Reshaping an antibody against a fungal ABM domain

The target is an ABM domain-containing protein from Venturiales: MSLDPNSLVYVVAQLKVAPGKLDEVLGGFTEMASKVEAGEPGCLSYQYFYNEKDGELAVFEIYKDMAAVEAHRNSEHFKEATGARSEGLFTEPPKFSILQRKGGFRRF

The starting antibody Fv, numbered sequentially along each chain: VH: QVHLEESGGGLVKPGGSLRLSCVASGFTFSDYEMSWIRQAPGKGLEWLSYIDDGGLLISNADSMKGRFTISRDNARSSLYLQVHSLRVEDTAVYYCARDYQEGGRPYVLGDHWGQGTLVTVSS VL: QSALTQPPSASGTPGQRVTISCSGSSSKIRRYYVHWYQQLPGTAPKLLIYSNNKRPSGVPDRFSGSRSGTSASLAISGLRSEDEADYYCAAQNFFLFTSVFGTGTKVTVL

Modelled complex:
């Protein structure tokens, strides 16, 4: 049974990476993505992207429902990543957006 | 004029429940995140809970321990705190507060506060 | 969740400058925006300083905030009798949307 894309929960996070910190940030997201894939079956997609011109990292996340979003935010790996390890990595507060799909297509 | 008015406090026995309300006016309620904060008599401020503008993201202090549930009704410009299994140490003035966002990012806890509603938990 | 540490009291005479410190565990203050609140007796708290050092409209410029390393500070210049109140700092976690208040400081004008 395929999931209805319009019933899923989409999250975009935008983070401003501090000068000289990109490698450390990407290493943290490599670890985060691995733990999410292994431990959060309700997270259907977890990808991160970087815009070099703006120094901005974007995280695009797809969850089966809001309970899965809450499970992610309450996870030990989320709490660890947003605690002491985040010190000095970002220059601004992150922006989080919880979105409903309104249309479009995906070939893959 | 931003205005927040709490209600629903009162005297309750231990183990009881209350529903606190906060009615907002003077601003577009659905554009703002909200928090609940309490202050026991003679004590300092304690942050309790946060809810985003859409009512989807909720964060709670560990002291809530699943006994308190924040919610909002944007159509009625109202914020709620359902409190269950009340204990004597929950005796406090409960404040609602508007959280201010600059450029769509969280910057400020409590740029405006209500007057508070007193909850007294006593045998 | 430990409250942020503030001195329990501070005092000065009219016209003096009073400072109030706010500190937590070594990493908490660095990762967070710090806000400051004034609470006059019998009233709700009022925002004085947000995002470390910014003043909302209507707050006199004799109130200022700063942050250095693991601590934050509120300064009241030109102290006046109406500044006698309790003052609280708060730190806000950007990722978890959680907050913690300081223990509070009673300012007395002598």
């Amino acid at each position: 049974m395929s999931l209805d894309p319009n019933s899923l929960v989409y999250v975009v996070a935008q983070l401003k990476v501090a000068p000289g910190k990109l490698d450390e940030v990407l290493g943290g997201f490599t670890e985060m993505a691995s733990k999410v894939e292994a431990g959060e079956p309700g997270c259907l997609s977890y990808q991160y992207f970087y815009n070099e011109k703006d120094g901005e990292l974007a995280v695009f996340e797809i969850y089966k429902d809001m309970a899965a979003v809450e499970a992610h935010r309450n996870s030990e790996h989320f709490k660890e990543a947003t605690g002491a390890r985040s010190e000095g990595l970002f220059t601004e507060p992150p922006k989080f957006s919880i979105l409903q799909r309104k249309g479009g297509f995906r070939r893959f | 004029q931003v205005h927040l008015e709490e209600s629903g406090g009162g005297l309750v026995k231990p183990g009881g429940s209350l529903r606190l309300s906060c009615v907002a006016s003077g601003f577009t309620f659905s554009d703002y995140e909200m928090s609940w904060i309490r202050q026991a008599p003679g004590k300092g401020l304690e942050w309790l809970s946060y809810i985003d503008d859409g009512g989807l993201l909720i964060s709670n202090a560990d002291s809530m321990k699943g006994r308190f549930t924040i919610s909002r009704d944007n159509a009625r410009s109202s914020l709620y705190l359902q409190v269950h299994s009340l204990r004597v140490e929950d005796t406090a003035v409960y404040y609602c507060a508007r959280d201010y966002q600059e450029g769509g990012r969280p910057y400020v806890l409590g740029d405006h506060w209500g007057q508070g509603t007193l909850v007294t938990v006593s045998s | 969740q430990s409250a942020l540490t503030q001195p329990p009291s501070a005092s000065g005479t009219p016209g003096q400058r009073v400072t109030i410190s706010c500190s937590g565990s070594s990493s908490k203050i660095r990762r967070y925006y710090v806000h400051w609140y004034q609470q006059l007796p019998g009233t709700a708290p009022k925002l004085l300083i947000y995002s470390n050092n910014k003043r909302p409209s209507g707050v006199p410029d004799r109130f200022s905030g700063s942050r250095s390393g693991t601590s934050a500070s509120l300064a009241i210049s030109g102290l006046r009798s109406e500044d006698e109140a309790d003052y609280y700092c708060a730190a806000q976690n950007f990722f978890l949307f959680t907050s913690v208040f300081g223990t509070g400081t009673k300012v007395t004008v002598l």

All structures and binding effects here are computed predictions that experiments would have to confirm.

Q: What does VL S27D do in CDR-L1?

A: It is predicted to be neutral, and the parent stays. Serine only grazes target E87, and aspartate makes no lasting contact, suggesting a peripheral position.

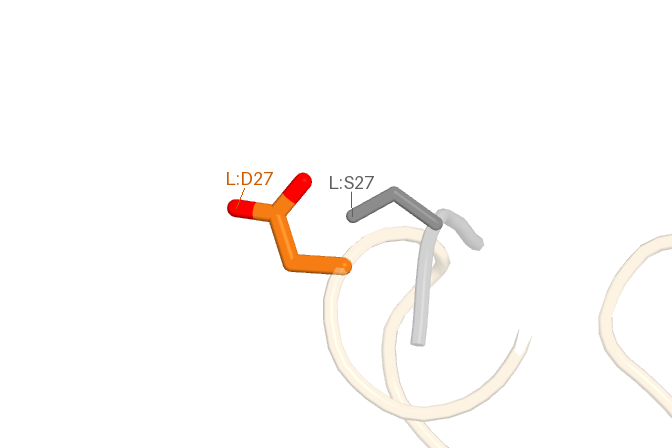
VL S27D, with no target residue near enough to draw; close-ups show old side chains in gray, new ones in orange and target residues in blue. Here and below, any dashes link polar atoms that lie close in one sampled model; only those that persist from model to model count as bonds in the text.

Q: How about VH S59T in CDR-H2?

A: Predicted affinity holds level, so serine stays. Threonine loses a faint touch on target R73, and VH L57 leaves target I98, at no apparent cost.

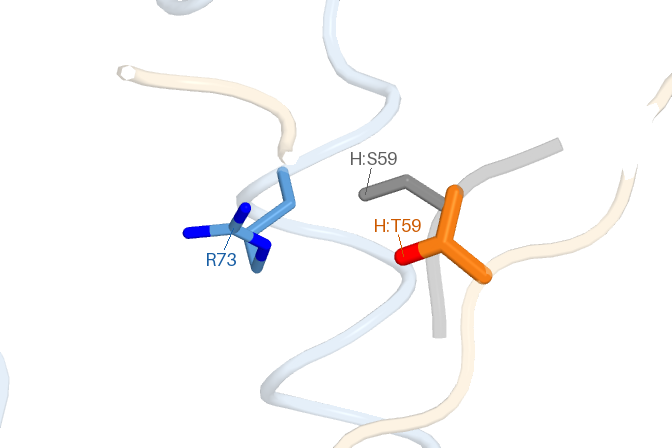
VH S59T beside target R73.

Q: What happens with VH R105I in CDR-H3?

A: Predicted affinity falls, and the variant is dropped. Arginine forms salt bridges with target E56 and E92, hydrogen-bonds to the P93 backbone and rests against K95. The variant cannot be placed reliably, plausibly because isoleucine offers this acidic patch no charge.

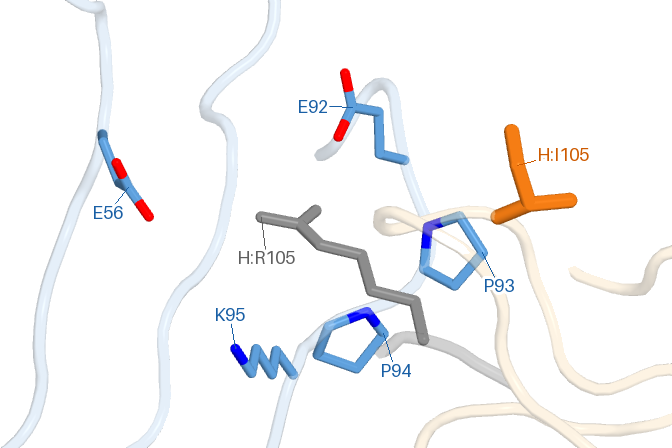
VH R105I overlaid on the parent's pose, near target E56, E92, P93 and K95.

Q: And VL L96Q in CDR-L3?

A: It is predicted to boost binding and becomes the parent. Leucine lies against target F78. Glutamine gives that up, keeps the backbone hydrogen bond to R73, and hydrogen-bonds to T82 and the K79 backbone. VL N93 also gains a bond to the T82 backbone. An amide seems to suit this helix's available polar groups.

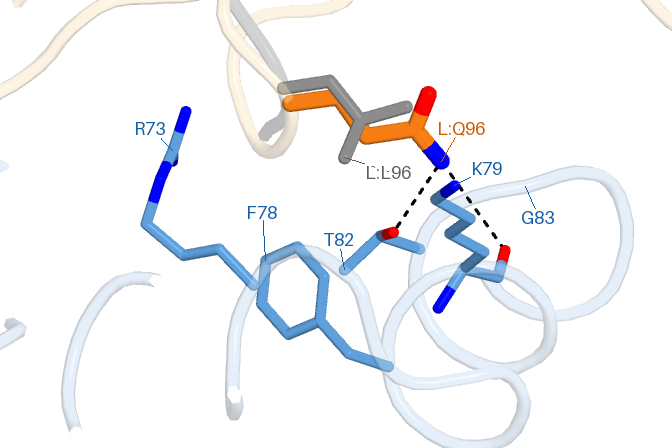
VL L96Q with target R73, F78, K79 and T82.

Q: What comes of combining VL R31Q, F95L and Q96I?

A: Predicted affinity falls sharply, and none is kept. In the parent, VL R31 touches target G83 and E87, while VL F95 nestles against T82, F90 and P94. The variant has no dependable pose. Shrinking F95 or removing Q96's amide could be responsible, but the effects cannot be separated.

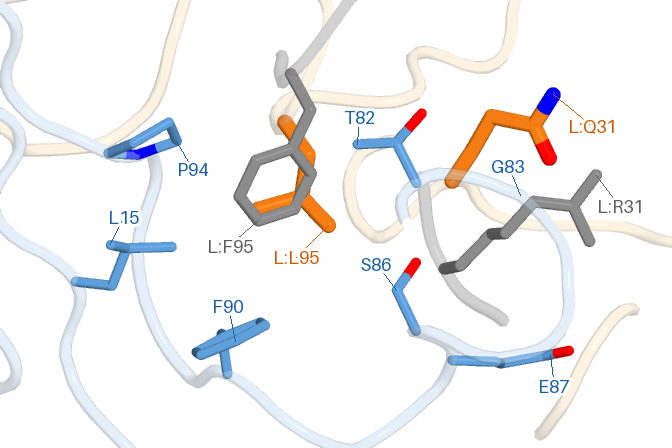
VL F95L and R31Q near target T82, G83, E87, F90 and P94.

Q: How does VH L56F fare with VH R105T?

A: The pair is predicted to be harmful and is discarded. In CDR-H2, leucine contacts target M66 and I98, whereas phenylalanine only brushes M66. Threonine touches target P93 but lacks arginine's salt bridges. Either loss could matter.

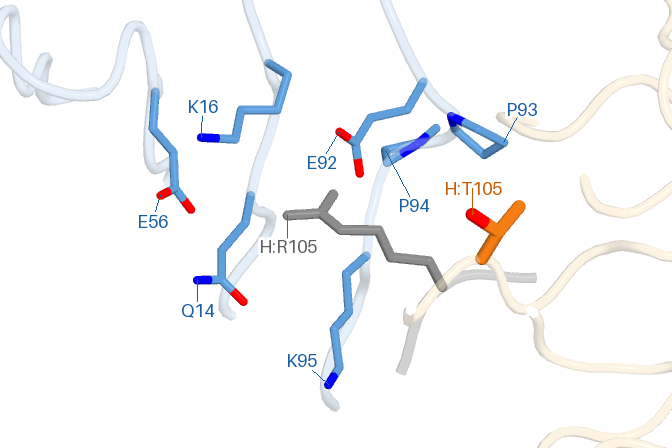
VH R105T with target E56, E92, P93 and K95.

Q: What about VH L56I with VH S59P?

A: They are predicted to diminish binding severely, so the parent stands. In it, VH L56 meets target M66 and I98, and VH S59 hydrogen-bonds to R73. No reliable pose emerges for the variant. Proline removes the hydroxyl and may distort the backbone, though isoleucine's different branching could also contribute.

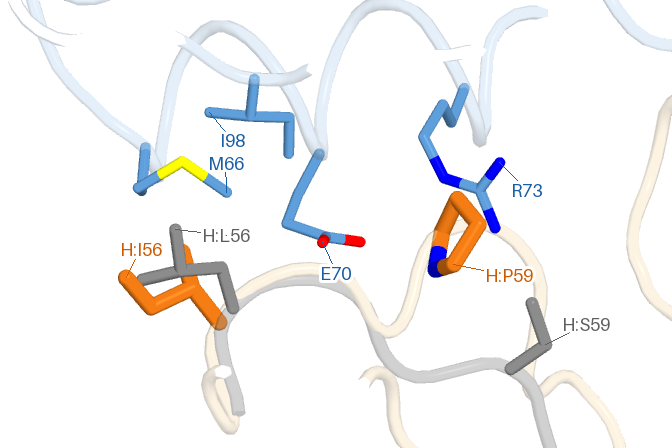
VH L56I and S59P overlaid on the parent's pose, near target M66, R73 and I98.

Q: What is the effect of VH R105K?

A: It is predicted to be harmless, but arginine stays. Lysine holds none of arginine's contacts steadily, so contacts do not explain the tie. Since isoleucine fared worse, positive charge near target E56 and E92 may count for more than any particular bond.

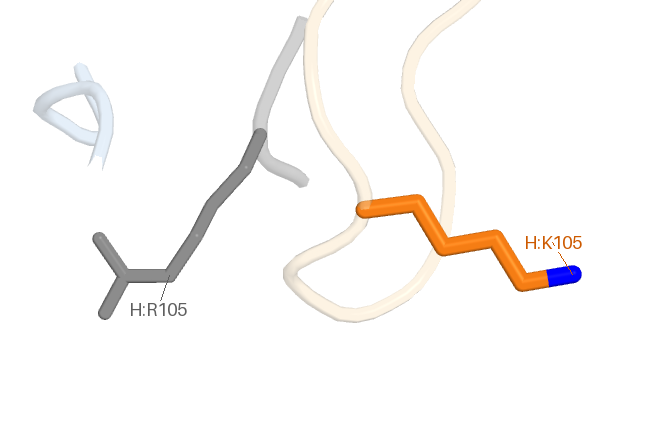
VH R105K, with the parent overlaid on the new pose and no target residue close enough to draw.

Q: How do VH L56F, VL S27K and VL Q96W behave together?

A: The set is predicted to be deleterious and is left behind. Phenylalanine keeps target I98 but loses M66, and lysine merely skims E87. Tryptophan leans on target R73 and F78, replacing glutamine's hydrogen bonds, and VL N93 loses its bond too. New contacts from VL R31 to target E87 and VL F95 to target S86 evidently fail to compensate.

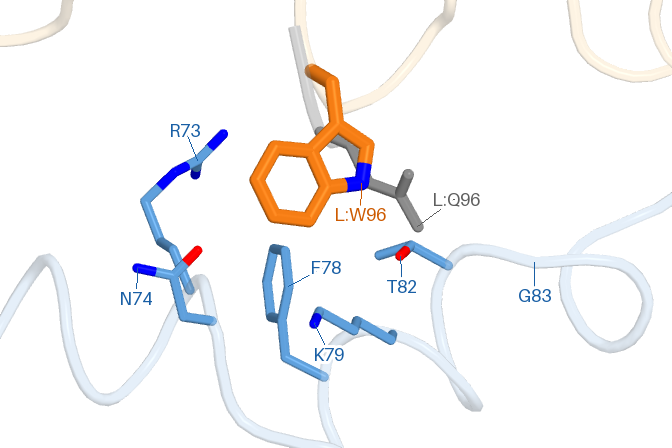
VL Q96W with target R73, F78, K79 and T82.

Q: What follows from VH Y107K plus VL N93R?

A: Predicted affinity is about unchanged, and neither is adopted. In CDR-H3, lysine forms a salt bridge with target E92 where tyrosine had no stable contact. Arginine, however, forfeits asparagine's bond to the target T82 backbone. Gains and losses may cancel.

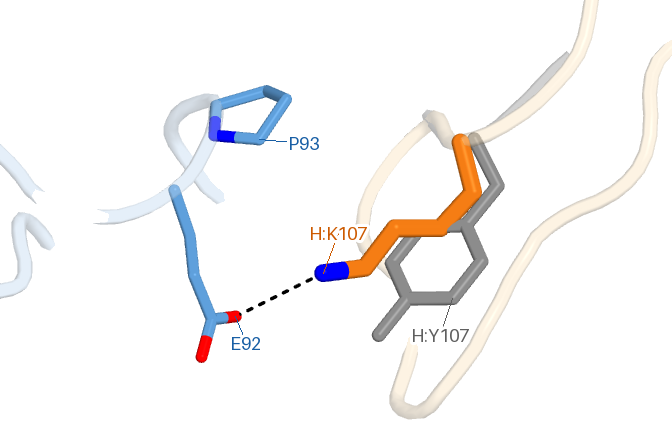
VH Y107K beside target E92 and P93.

Q: And VL K28H with VL F94W?

A: Predicted affinity rises, and both are carried forward. Neither residue at VL 28 engages the target steadily. In CDR-L3, phenylalanine covers target P93 and P94, and tryptophan extends that coverage to T91 and E92. A broader ring on this proline-rich loop is the likelier cause, although it is not tested alone.

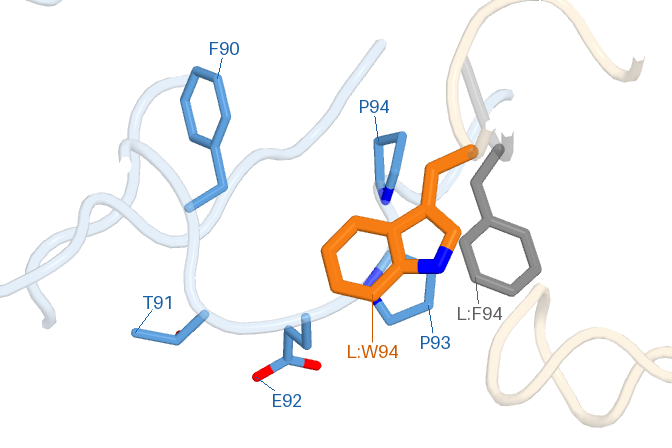
VL F94W against the target loop from F90 to P94.

Q: What do VH L57P, VL N93G and VL W94L do?

A: Together they are predicted to be very harmful, and all are rejected. The variant has no trustworthy pose. The mutations remove a leucine touching target I98, the amide bonded to T82 and the ring covering T91 to P94. Proline and glycine may also disturb the antibody's loops, so no single cause stands out.

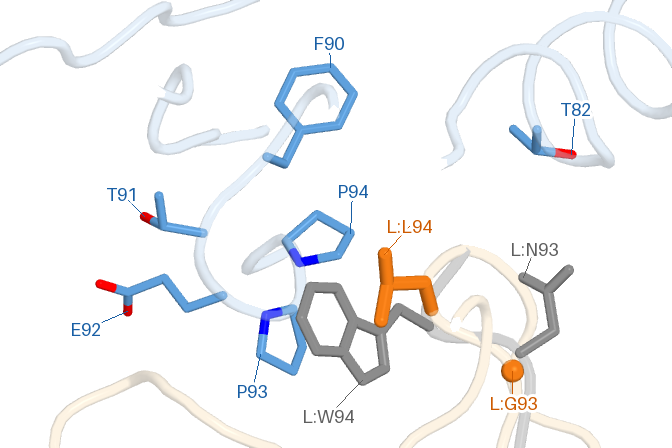
VL W94L and N93G near target T82 and F90 to P94.

Q: What about VL R31G in CDR-L1?

A: It is predicted to be beneficial and joins the parent. Arginine rests against target E87, while glycine hardly reaches it, so contacts alone do not explain the gain. Losing the side chain may relieve crowding or let the loop relax.

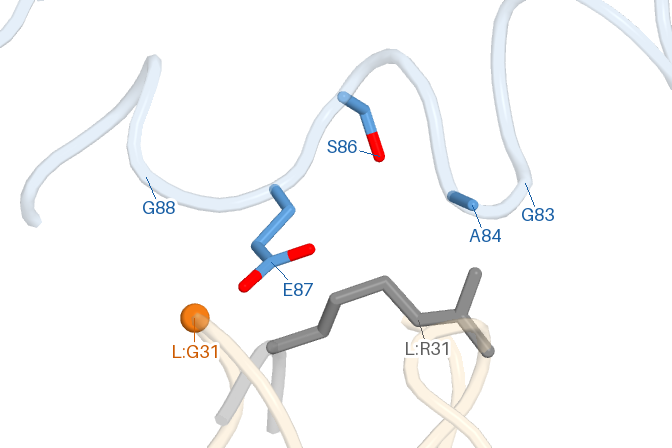
VL R31G near target G83, A84, S86 and E87.

Q: How does VH R105V turn out?

A: Predicted affinity drops steeply, and arginine remains. Valine touches target P93 and P94 but loses the E92 salt bridge and a hydrogen bond to the Q14 backbone. VL W94 also leaves target T91, and VL F97 leaves target R73. This again suggests that VH 105 needs a long, positive side chain.

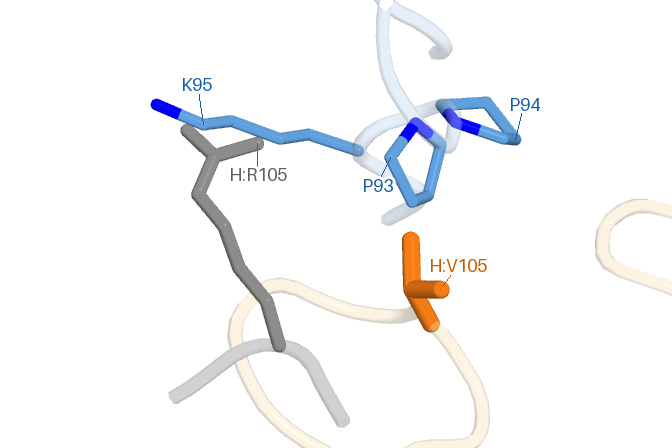
VH R105V, with the parent overlaid on the new pose, near target P93, P94 and K95.

Q: What results from VH S59Q with VL F95I?

A: The pair is predicted to be neutral and is not retained. Glutamine trades serine's bond to target R73 for a glancing touch on N74. Isoleucine keeps target T82, F90 and P94, loses L15 and S86, and adds a backbone bond to R73. A smaller hydrophobe seems tolerable in this combination.

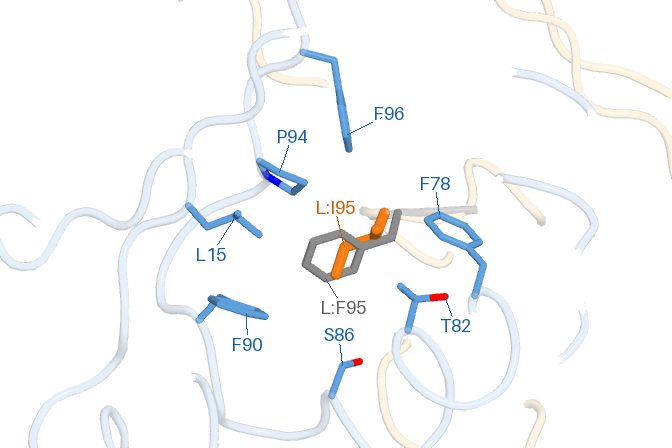
VL F95I among target L15, T82, S86, F90 and P94.

Q: What happens with VH Y100K, VL H28K and VL R30K?

A: The trio is predicted to be helpful and becomes the parent. VH 100 and VL 28 make no steady target contact before or after. VL K30 lies against target A84 and E87 without arginine's salt bridge, and VL G31 gains a backbone bond to E87. Meanwhile, VL Y33 leaves target P93 and VL W94 leaves target P94. These mixed shifts do not clearly explain the gain.

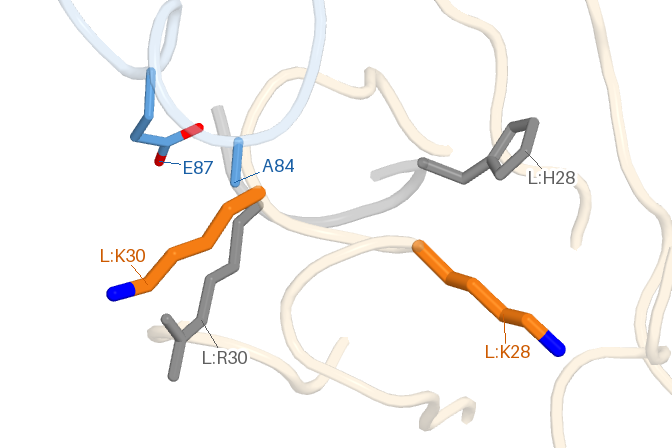
VL R30K and H28K, with the parent overlaid on the new pose, near target A84 and E87.

That variant is the best overall, with a confidently modelled interface and predicted binding far better than at the start. It carries VH Y100K and VL R30K, R31G, F94W and L96Q, with VL 28 back to lysine: VH: QVHLEESGGGLVKPGGSLRLSCVASGFTFSDYEMSWIRQAPGKGLEWLSYIDDGGLLISNADSMKGRFTISRDNARSSLYLQVHSLRVEDTAVYYCARDKQEGGRPYVLGDHWGQGTLVTVSS VL: QSALTQPPSASGTPGQRVTISCSGSSSKIKGYYVHWYQQLPGTAPKLLIYSNNKRPSGVPDRFSGSRSGTSASLAISGLRSEDEADYYCAAQNWFQFTSVFGTGTKVTVL

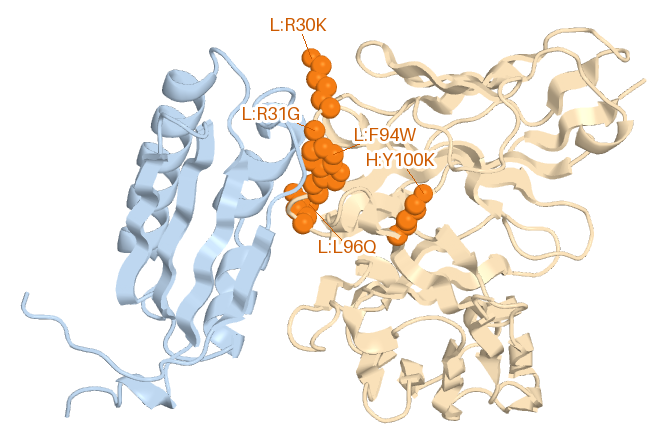
The final complex, with the target pale blue, the antibody pale orange and side chains that differ from the start as orange spheres.

The predictions favor an interface centered on CDR-L3. It works best with a broad aromatic at VL 94 over target T91 to P93, a hydrophobe at VL 95 against L15, F90 and P94, and amides at VL 93 and 96 bonding to the helix around K79 and T82. Near target E87, glycine is preferred to arginine at VL 31, with VL K30 alongside and framework VL R67 supplying a salt bridge.

On VH, they favor arginine or lysine at 105, in the region of target E92, and retain leucines at 56 and 57 against target I98, F96 and R73. The clearest thing to avoid is a branched hydrophobe at VH 105. Prolines in CDR-H2, replacements for VH L56 and hydrophobic swaps for VL Q96 also look unfavorable, though that evidence comes from combined mutations.